User: Here are a minibinder and its target, a peptidase inhibitor family I36 protein from Streptomyces zaomyceticus.

Target: MPWPPLAALAALTAAGLGLSTFLNGPDEPPASTAAGYERCAPRFVCFFSGSGGRGEMCAWEHDDAVWSEGDRACDWARKAAPRSVFDNGGADPKGFVHVAHFAANDFEDALGCVPRGARRDLALARPITSHIWATDC

Starting design: VARRRRRRFTFGGNINPGENSPEYKRERRILSKMPPGDYESKTPEEKAIYDRFQDRAYESLERALAAA

Folding the sequences together gives this model.
Amino acid sequence: MPWPPLAALAALTAAGLGLSTFLNGPDEPPASTAAGYERCAPRFVCFFSGSGGRGEMCAWEHDDAVWSEGDRACDWARKAAPRSVFDNGGADPKGFVHVAHFAANDFEDALGCVPRGARRDLALARPITSHIWATDC
Amino acid sequence: VARRRRRRFTFGGNINPGENSPEYKRERRILSKMPPGDYESKTPEEKAIYDRFQDRAYESLERALAAA
């Protein structure tokens, strides 16, 4: 079940990448320790209500076909579009390490795909209601 | 191999499963409890369910690309 190489969808998340990561290289510490991407634990994908890993966070280790339901419902996302994402996914022998996300339940209406390790602002502030771990972006 | 990536065959007839279909709801619940990437430990039923939802997501991405 290989995913197509969808460079066009991945390109939609290119703006503002890696802001917090680049601050560590020179001599500037990260500005926000409590509100940044570092809240996203290993093996999780995390979506944030603010840009740059700021704001409220929802985190998943699993796929989720309906964000508004279940034990790990993402309540704030019912009314606000996520503004940033961090794919902190771990290694996987089958390559399910990227995250596709969708505007409709059940993986309908694809919005974008986040490569493993990527931290991205989501310039198109569209509501997200499902995501799935994928082998390709 | 391009033929192995034809989602139309795996998708079968594009019958929209009703949101209230008991079988669809059962499969969605099974999917939501599967850890990612642990494919080898899945039962044959779990593998089949996982593969179908992966194909659905892939076809959605193809539709979004074609619409762009």

How does the design sit?

Advisor: Two helices and their connecting loop meet the target. In the first helix, Tyr24 and Arg28 engage the target's Asp106. In the loop, Pro36 lies against the target's Glu61 and Trp133. The second helix covers the target's Phe96, Phe102, Phe107 and Ile132, while its Gln54 and Ser60 hydrogen-bond to target backbone. All structures and outcomes here are computed predictions, untested by experiment.

User: Which way does binding move with aspartate in place of the binder's Gly18?

Advisor: Neither way, by prediction. Neither residue makes lasting contact with the target from this loop position, and glycine stays.

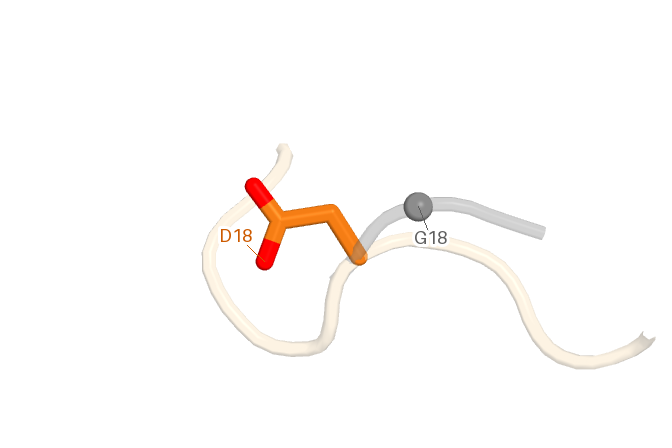
Aspartate (orange) in place of Gly18 (gray), with no target residue (blue in these close-ups) near enough to draw. Only one of the repeated predictions is pictured each time, with dashes for its possible hydrogen bonds; the text counts only contacts that most of the models share.

User: What is the expected effect of tyrosine in place of Gln54?

Advisor: It is expected to diminish binding. Glutamine rests against the target's Phe96 and Ile132 and hydrogen-bonds to its Trp133 backbone. The candidate has no reliable pose; perhaps the bulky ring cannot reproduce that bond.

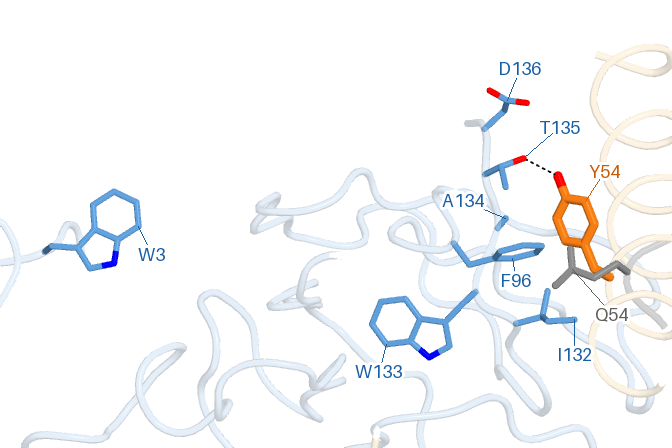
Tyrosine in place of Gln54, near target Phe96, Ile132 and Trp133.

User: Would glycine in place of Ser60 be an upgrade?

Advisor: No, a predicted downgrade. Serine touches the target's Phe102 and hydrogen-bonds to its backbone at Phe107, Asp109 and Ala110. The candidate's placement is uncertain, plausibly because glycine lacks the hydroxyl and tends to loosen helices.

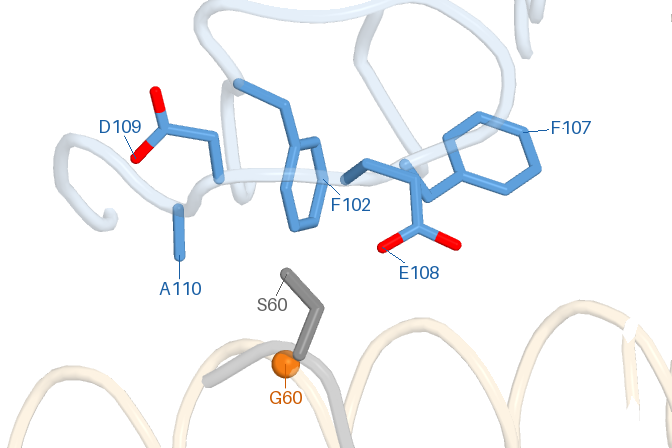
Glycine in place of Ser60, near target Phe102, Phe107, Asp109 and Ala110.

User: Does serine in place of Arg5 retain, exceed or fall short of the working design's binding?

Advisor: It is predicted to retain it. Neither side chain steadily engages the target, and the starting sequence remains the working design.

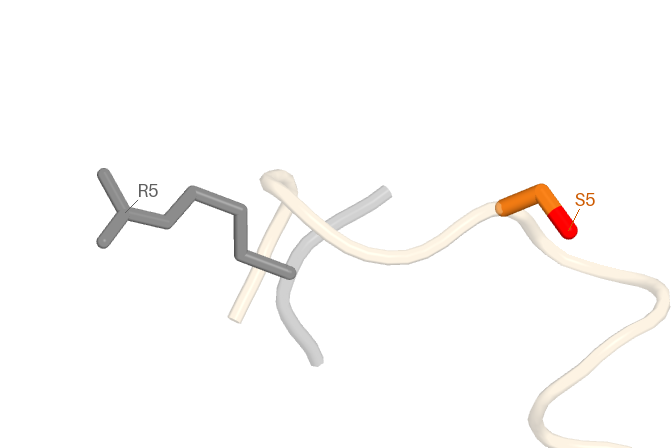
Serine in place of Arg5, with the old binder laid onto the new pose and no target residue nearby.

User: How does binding change with valine in place of Tyr24?

Advisor: Predicted binding deteriorates sharply. Tyrosine lies against the target's Asp106 and hydrogen-bonds to it. Short, nonpolar valine probably replaces neither contact, and no dependable pose emerges.

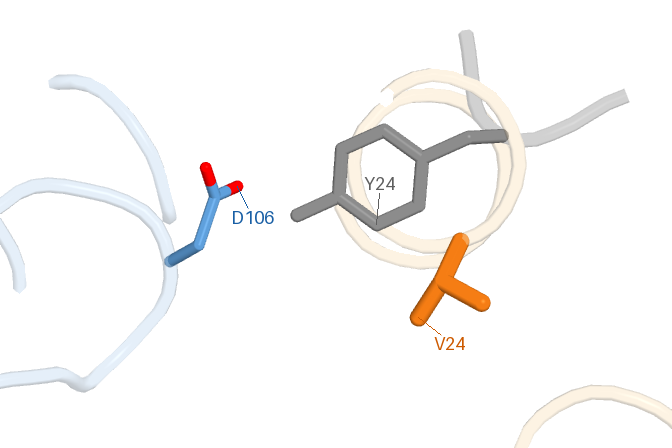
Valine in place of Tyr24, laid onto the earlier pose beside target Asp106.

User: What should I expect from serine in place of Pro35?

Advisor: Enhanced binding is predicted. Proline only grazes the target's His62, whereas serine settles against its Glu61 and His62. The pose shifts, and the backbones of binder Ser32 and Met34 gain hydrogen bonds to target His62 and Asp63, respectively. Removing proline's rigid ring may let the loop fit more closely. The working design takes Ser35.

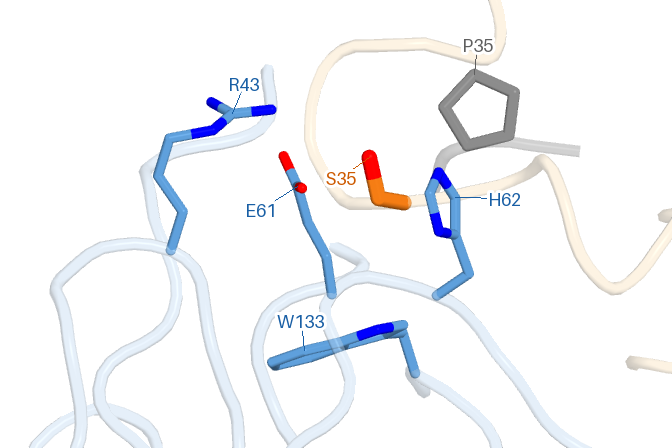
Serine in place of Pro35, near target Arg43, Glu61, His62 and Trp133.

User: Is lysine in place of the binder's Leu61 an upgrade?

Advisor: Yes, a predicted upgrade, and it is carried forward. Leucine rests on the target's Ala110; lysine just brushes that residue and the target's Asp136 and Cys137. Binder Tyr50 gains a hydrogen bond to target Asp63, while Arg56 loses its salt bridge to target Glu108 and Ala57 leaves target Ile132. Positive charge may suit this acidic neighborhood, but the contacts give no clear explanation.

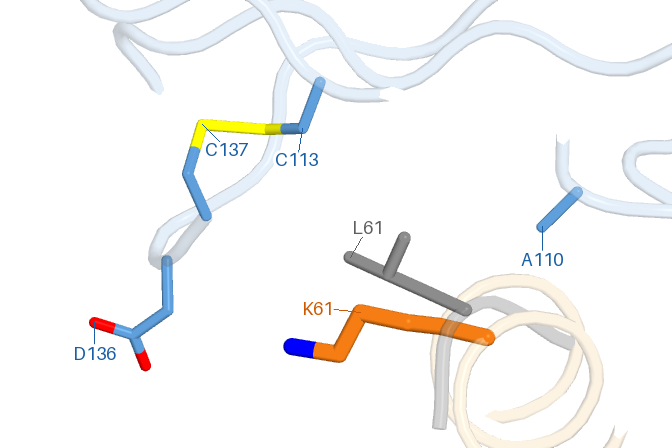
Lysine in place of Leu61, near target Ala110, Asp136 and Cys137.

User: How does leucine in place of Gln54 compare with the working design?

Advisor: Its predicted binding falls far short, with no trustworthy pose. Leucine is similar in size but lacks the amide that bonds to the target's Trp133 backbone. Together with the tyrosine result, this suggests that a precisely placed polar group matters.

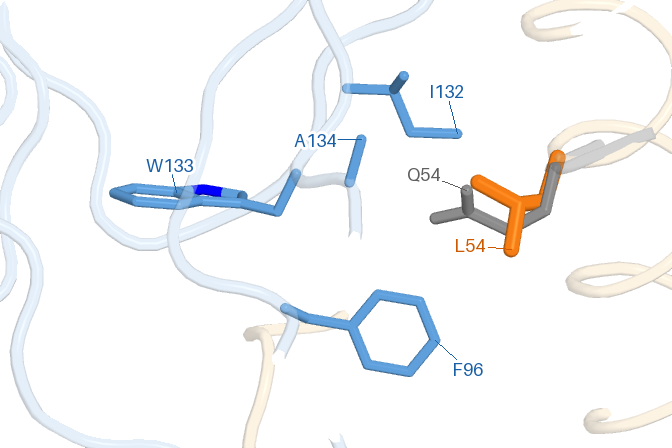
Leucine in place of Gln54, near target Phe96, Ile132 and Trp133.

User: Which way does binding go with arginine in place of Tyr24?

Advisor: Downward, by prediction. Arginine still lies against the target's Asp106, trading the hydrogen bond for a salt bridge. Some contacts appear elsewhere, but binder Met34 and Ser35 lose theirs with target Asp63 and His62, which may outweigh the charge pairing.

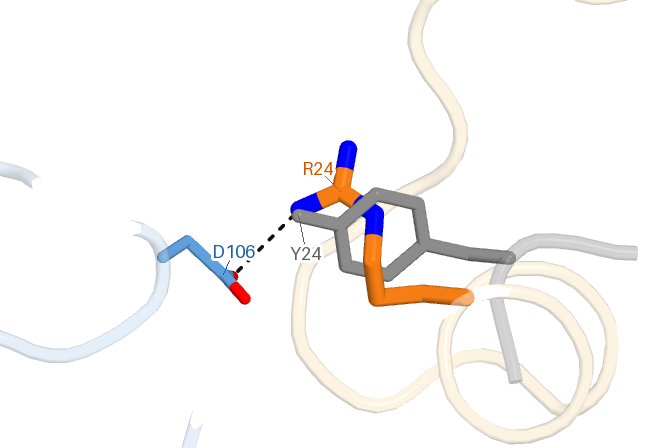
Arginine in place of Tyr24, beside target Asp106.

User: What is expected of tyrosine in place of Pro36?

Advisor: It is expected to diminish binding greatly. Proline sits against the target's Gly90 and Trp133. Tyrosine keeps both, bonds to that glycine's backbone and also reaches target Arg43, Gly89 and Phe96. However, binder Met34, Ser35 and Tyr39 each lose a contact, so the larger ring may be accommodated at the loop's expense.

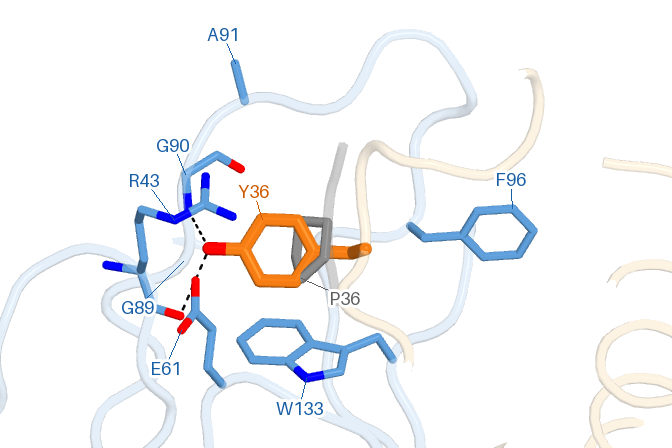
Tyrosine in place of Pro36, near target Arg43, Gly90, Phe96 and Trp133.

User: Suppose lysine goes in place of Ser60. Is that an upgrade?

Advisor: No, a large predicted downgrade, and the candidate cannot be placed reliably. Serine's small hydroxyl bonds to the backbone of a target loop, where a long lysine probably has no room.

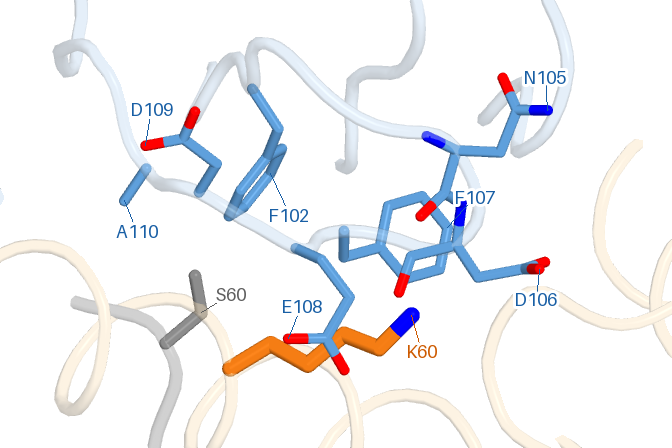
Lysine in place of Ser60, laid onto the earlier pose near target Phe102 and Asn105 through Ala110.

User: Does threonine in place of Met34 match, beat or trail the working design?

Advisor: It trails in predicted binding. The backbone hydrogen bond to the target's Asp63 gives way to one with its His62, and binder Tyr50 loses a bond to target Trp133. Threonine branches close to the backbone and may alter the loop's shape.

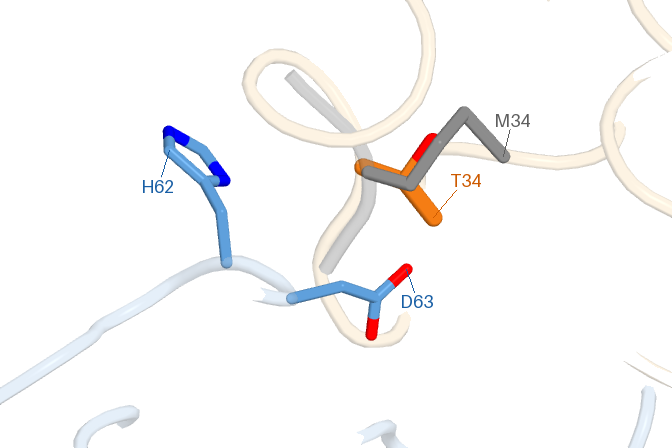
Threonine in place of Met34, near target His62 and Asp63.

User: How does binding respond to alanine in place of Gly37?

Advisor: Modelled binding deteriorates steeply. Glycine's backbone hydrogen-bonds to the target's Ala91 and Asp92, while alanine merely skims the latter, and neighboring loop contacts also go. This turn may need a conformation or close approach that a methyl group hinders.

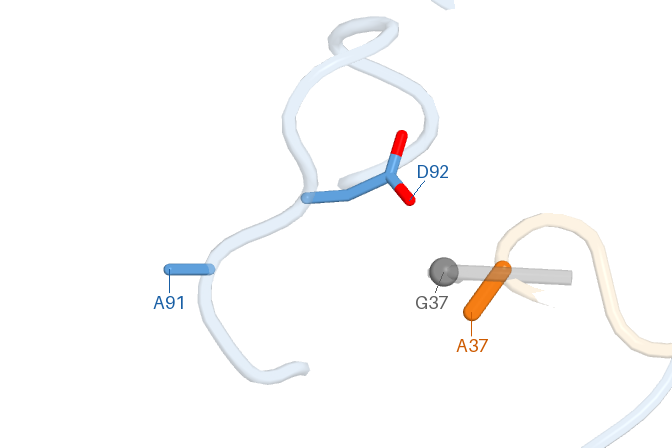
Alanine in place of Gly37, near target Ala91 and Asp92.

User: What effect should leucine in place of Arg56 have?

Advisor: It is expected to diminish binding. Arginine leans on the target's Asp106, whereas leucine makes only glancing contact with its Phe107. A long, positive side chain probably suits this acidic stretch better.

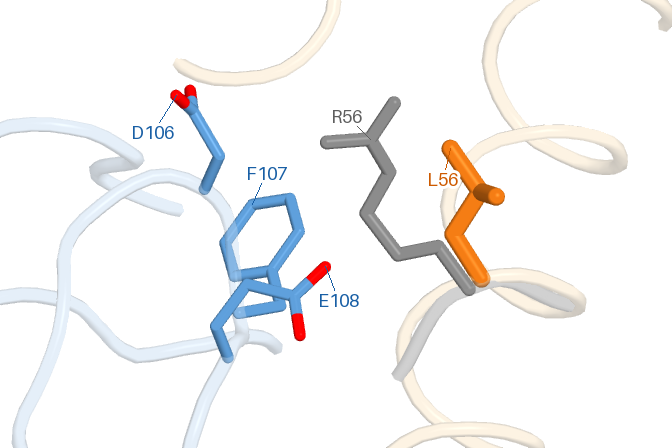
Leucine in place of Arg56, near target Asp106, Phe107 and Glu108.

User: Would arginine in place of Glu19 be an upgrade?

Advisor: Yes, a predicted upgrade. Glutamate puts a negative charge near the target's Asp106, and arginine forms a salt bridge there instead. Turning repulsion into attraction apparently outweighs contacts lost by binder Arg28, Tyr50 and Arg56. This mutation joins Ser35 and Lys61 in the working design.

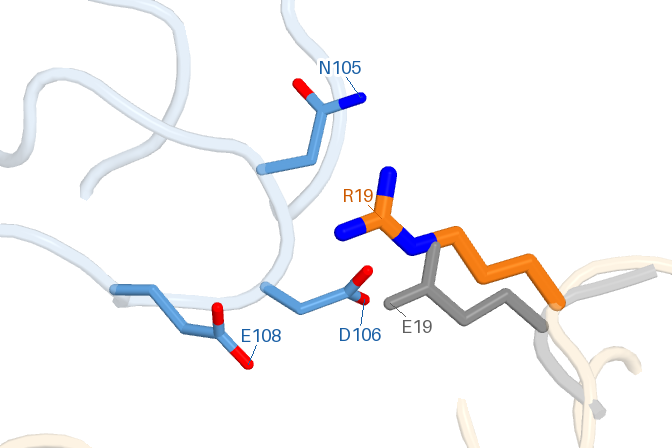
Arginine in place of Glu19, near target Asn105, Asp106 and Glu108.

User: Where does histidine in place of Tyr24 stand against that design?

Advisor: Its computed binding falls short. Histidine keeps the hydrogen bond to the target's Asp106 but loses the packing, and binder Leu31 comes away from target Asp63. The hydrogen bond alone seems insufficient.

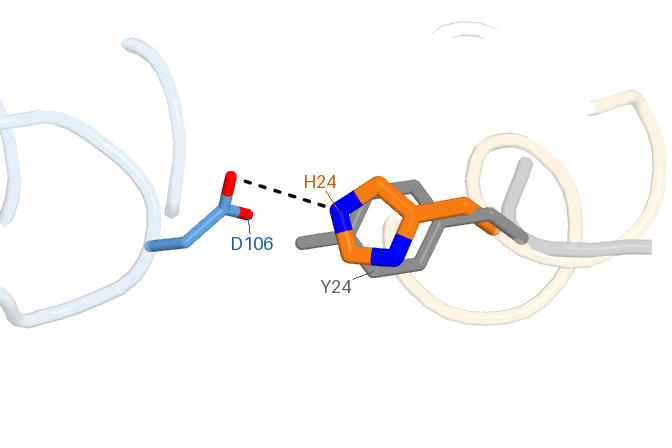
Histidine in place of Tyr24, beside target Asp106.

User: Which direction does binding take with isoleucine in place of Ser32?

Advisor: Sharply downward, by prediction. The backbone hydrogen bond to the target's His62 disappears, leaving faint contact with its His62 and Asp63. A bulky, branched side chain may keep the backbone from approaching.

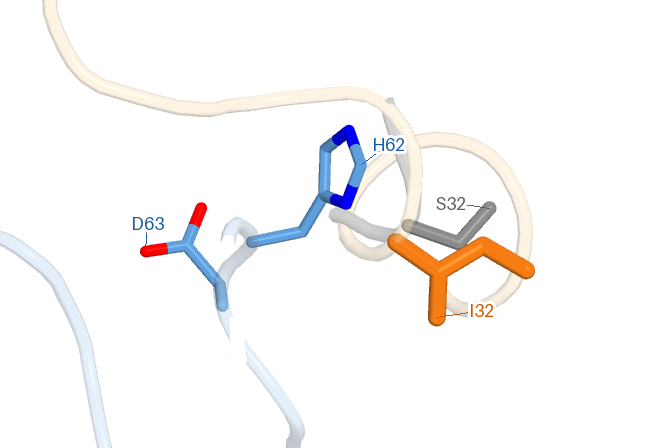
Isoleucine in place of Ser32, near target His62 and Asp63.

User: What is the expected effect of asparagine in place of Tyr24?

Advisor: Greatly diminished binding is expected. Asparagine hardly reaches the target's Asp106, losing both packing and hydrogen bond. Reach seems important, since valine and asparagine cost more than the longer histidine and arginine.

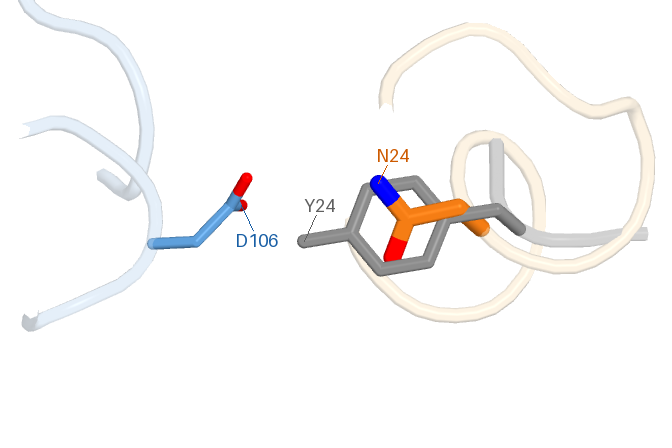
Asparagine in place of Tyr24, beside target Asp106.

User: Is threonine in place of Leu31 an upgrade?

Advisor: No, the prediction is more of a wash. Both residues nestle against the target's Asp63 and Phe107. Binder Arg56 regains contacts with target Asp106 and Glu108, perhaps offsetting backbone hydrogen bonds lost by binder Ser32 and Pro36. Leucine stays.

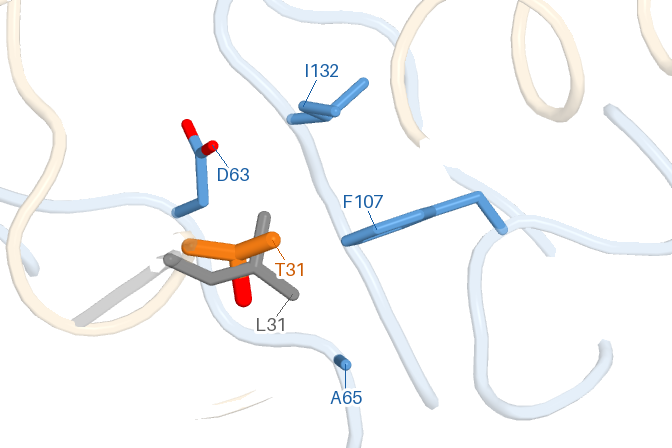
Threonine in place of Leu31, near target Asp63, Ala65, Phe107 and Ile132.

User: Which design is best overall?

Advisor: The one carrying Arg19, Ser35 and Lys61, which is predicted to bind far better than the start and has a confidently modelled interface.

Final design: VARRRRRRFTFGGNINPGRNSPEYKRERRILSKMSPGDYESKTPEEKAIYDRFQDRAYESKERALAAA

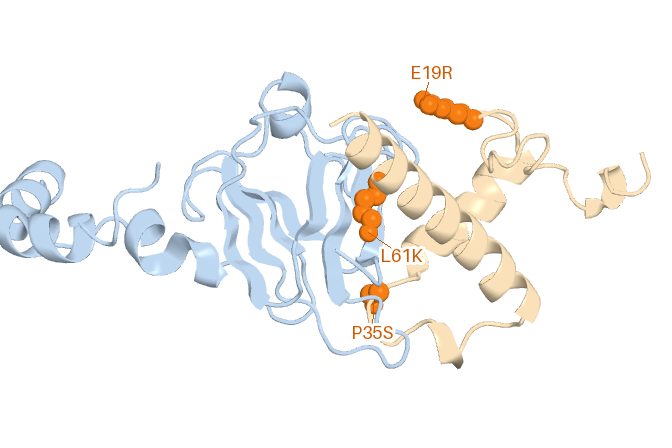
The final complex, with the target pale blue, the binder pale orange and the changed side chains as orange spheres.

User: What does this target want from a binder?

Advisor: The predictions favor a helix that covers the target's exposed phenylalanines, using binder Tyr50, Phe53 and Ala57, while Gln54 and a small Ser60 hydrogen-bond to target backbone. Around the target's Asp106, they favor tyrosine at binder position 24, for both packing and hydrogen bonding, and positive charge from Arg19, Arg28 and Arg56, though Arg28 is never varied. Lysine is also preferred to leucine at binder position 61.

In and beside the binder's connecting loop, they favor Ser32, Met34, Ser35, Pro36 and Gly37, apparently because these let the backbone make its own hydrogen bonds. They disfavor added bulk or branching at positions 32, 34, 36 and 37, negative charge near the target's Asp106, shorter residues at binder position 24, and replacing Gln54 or Ser60. Extra contacts at one position seem worth little if its neighbors lose theirs.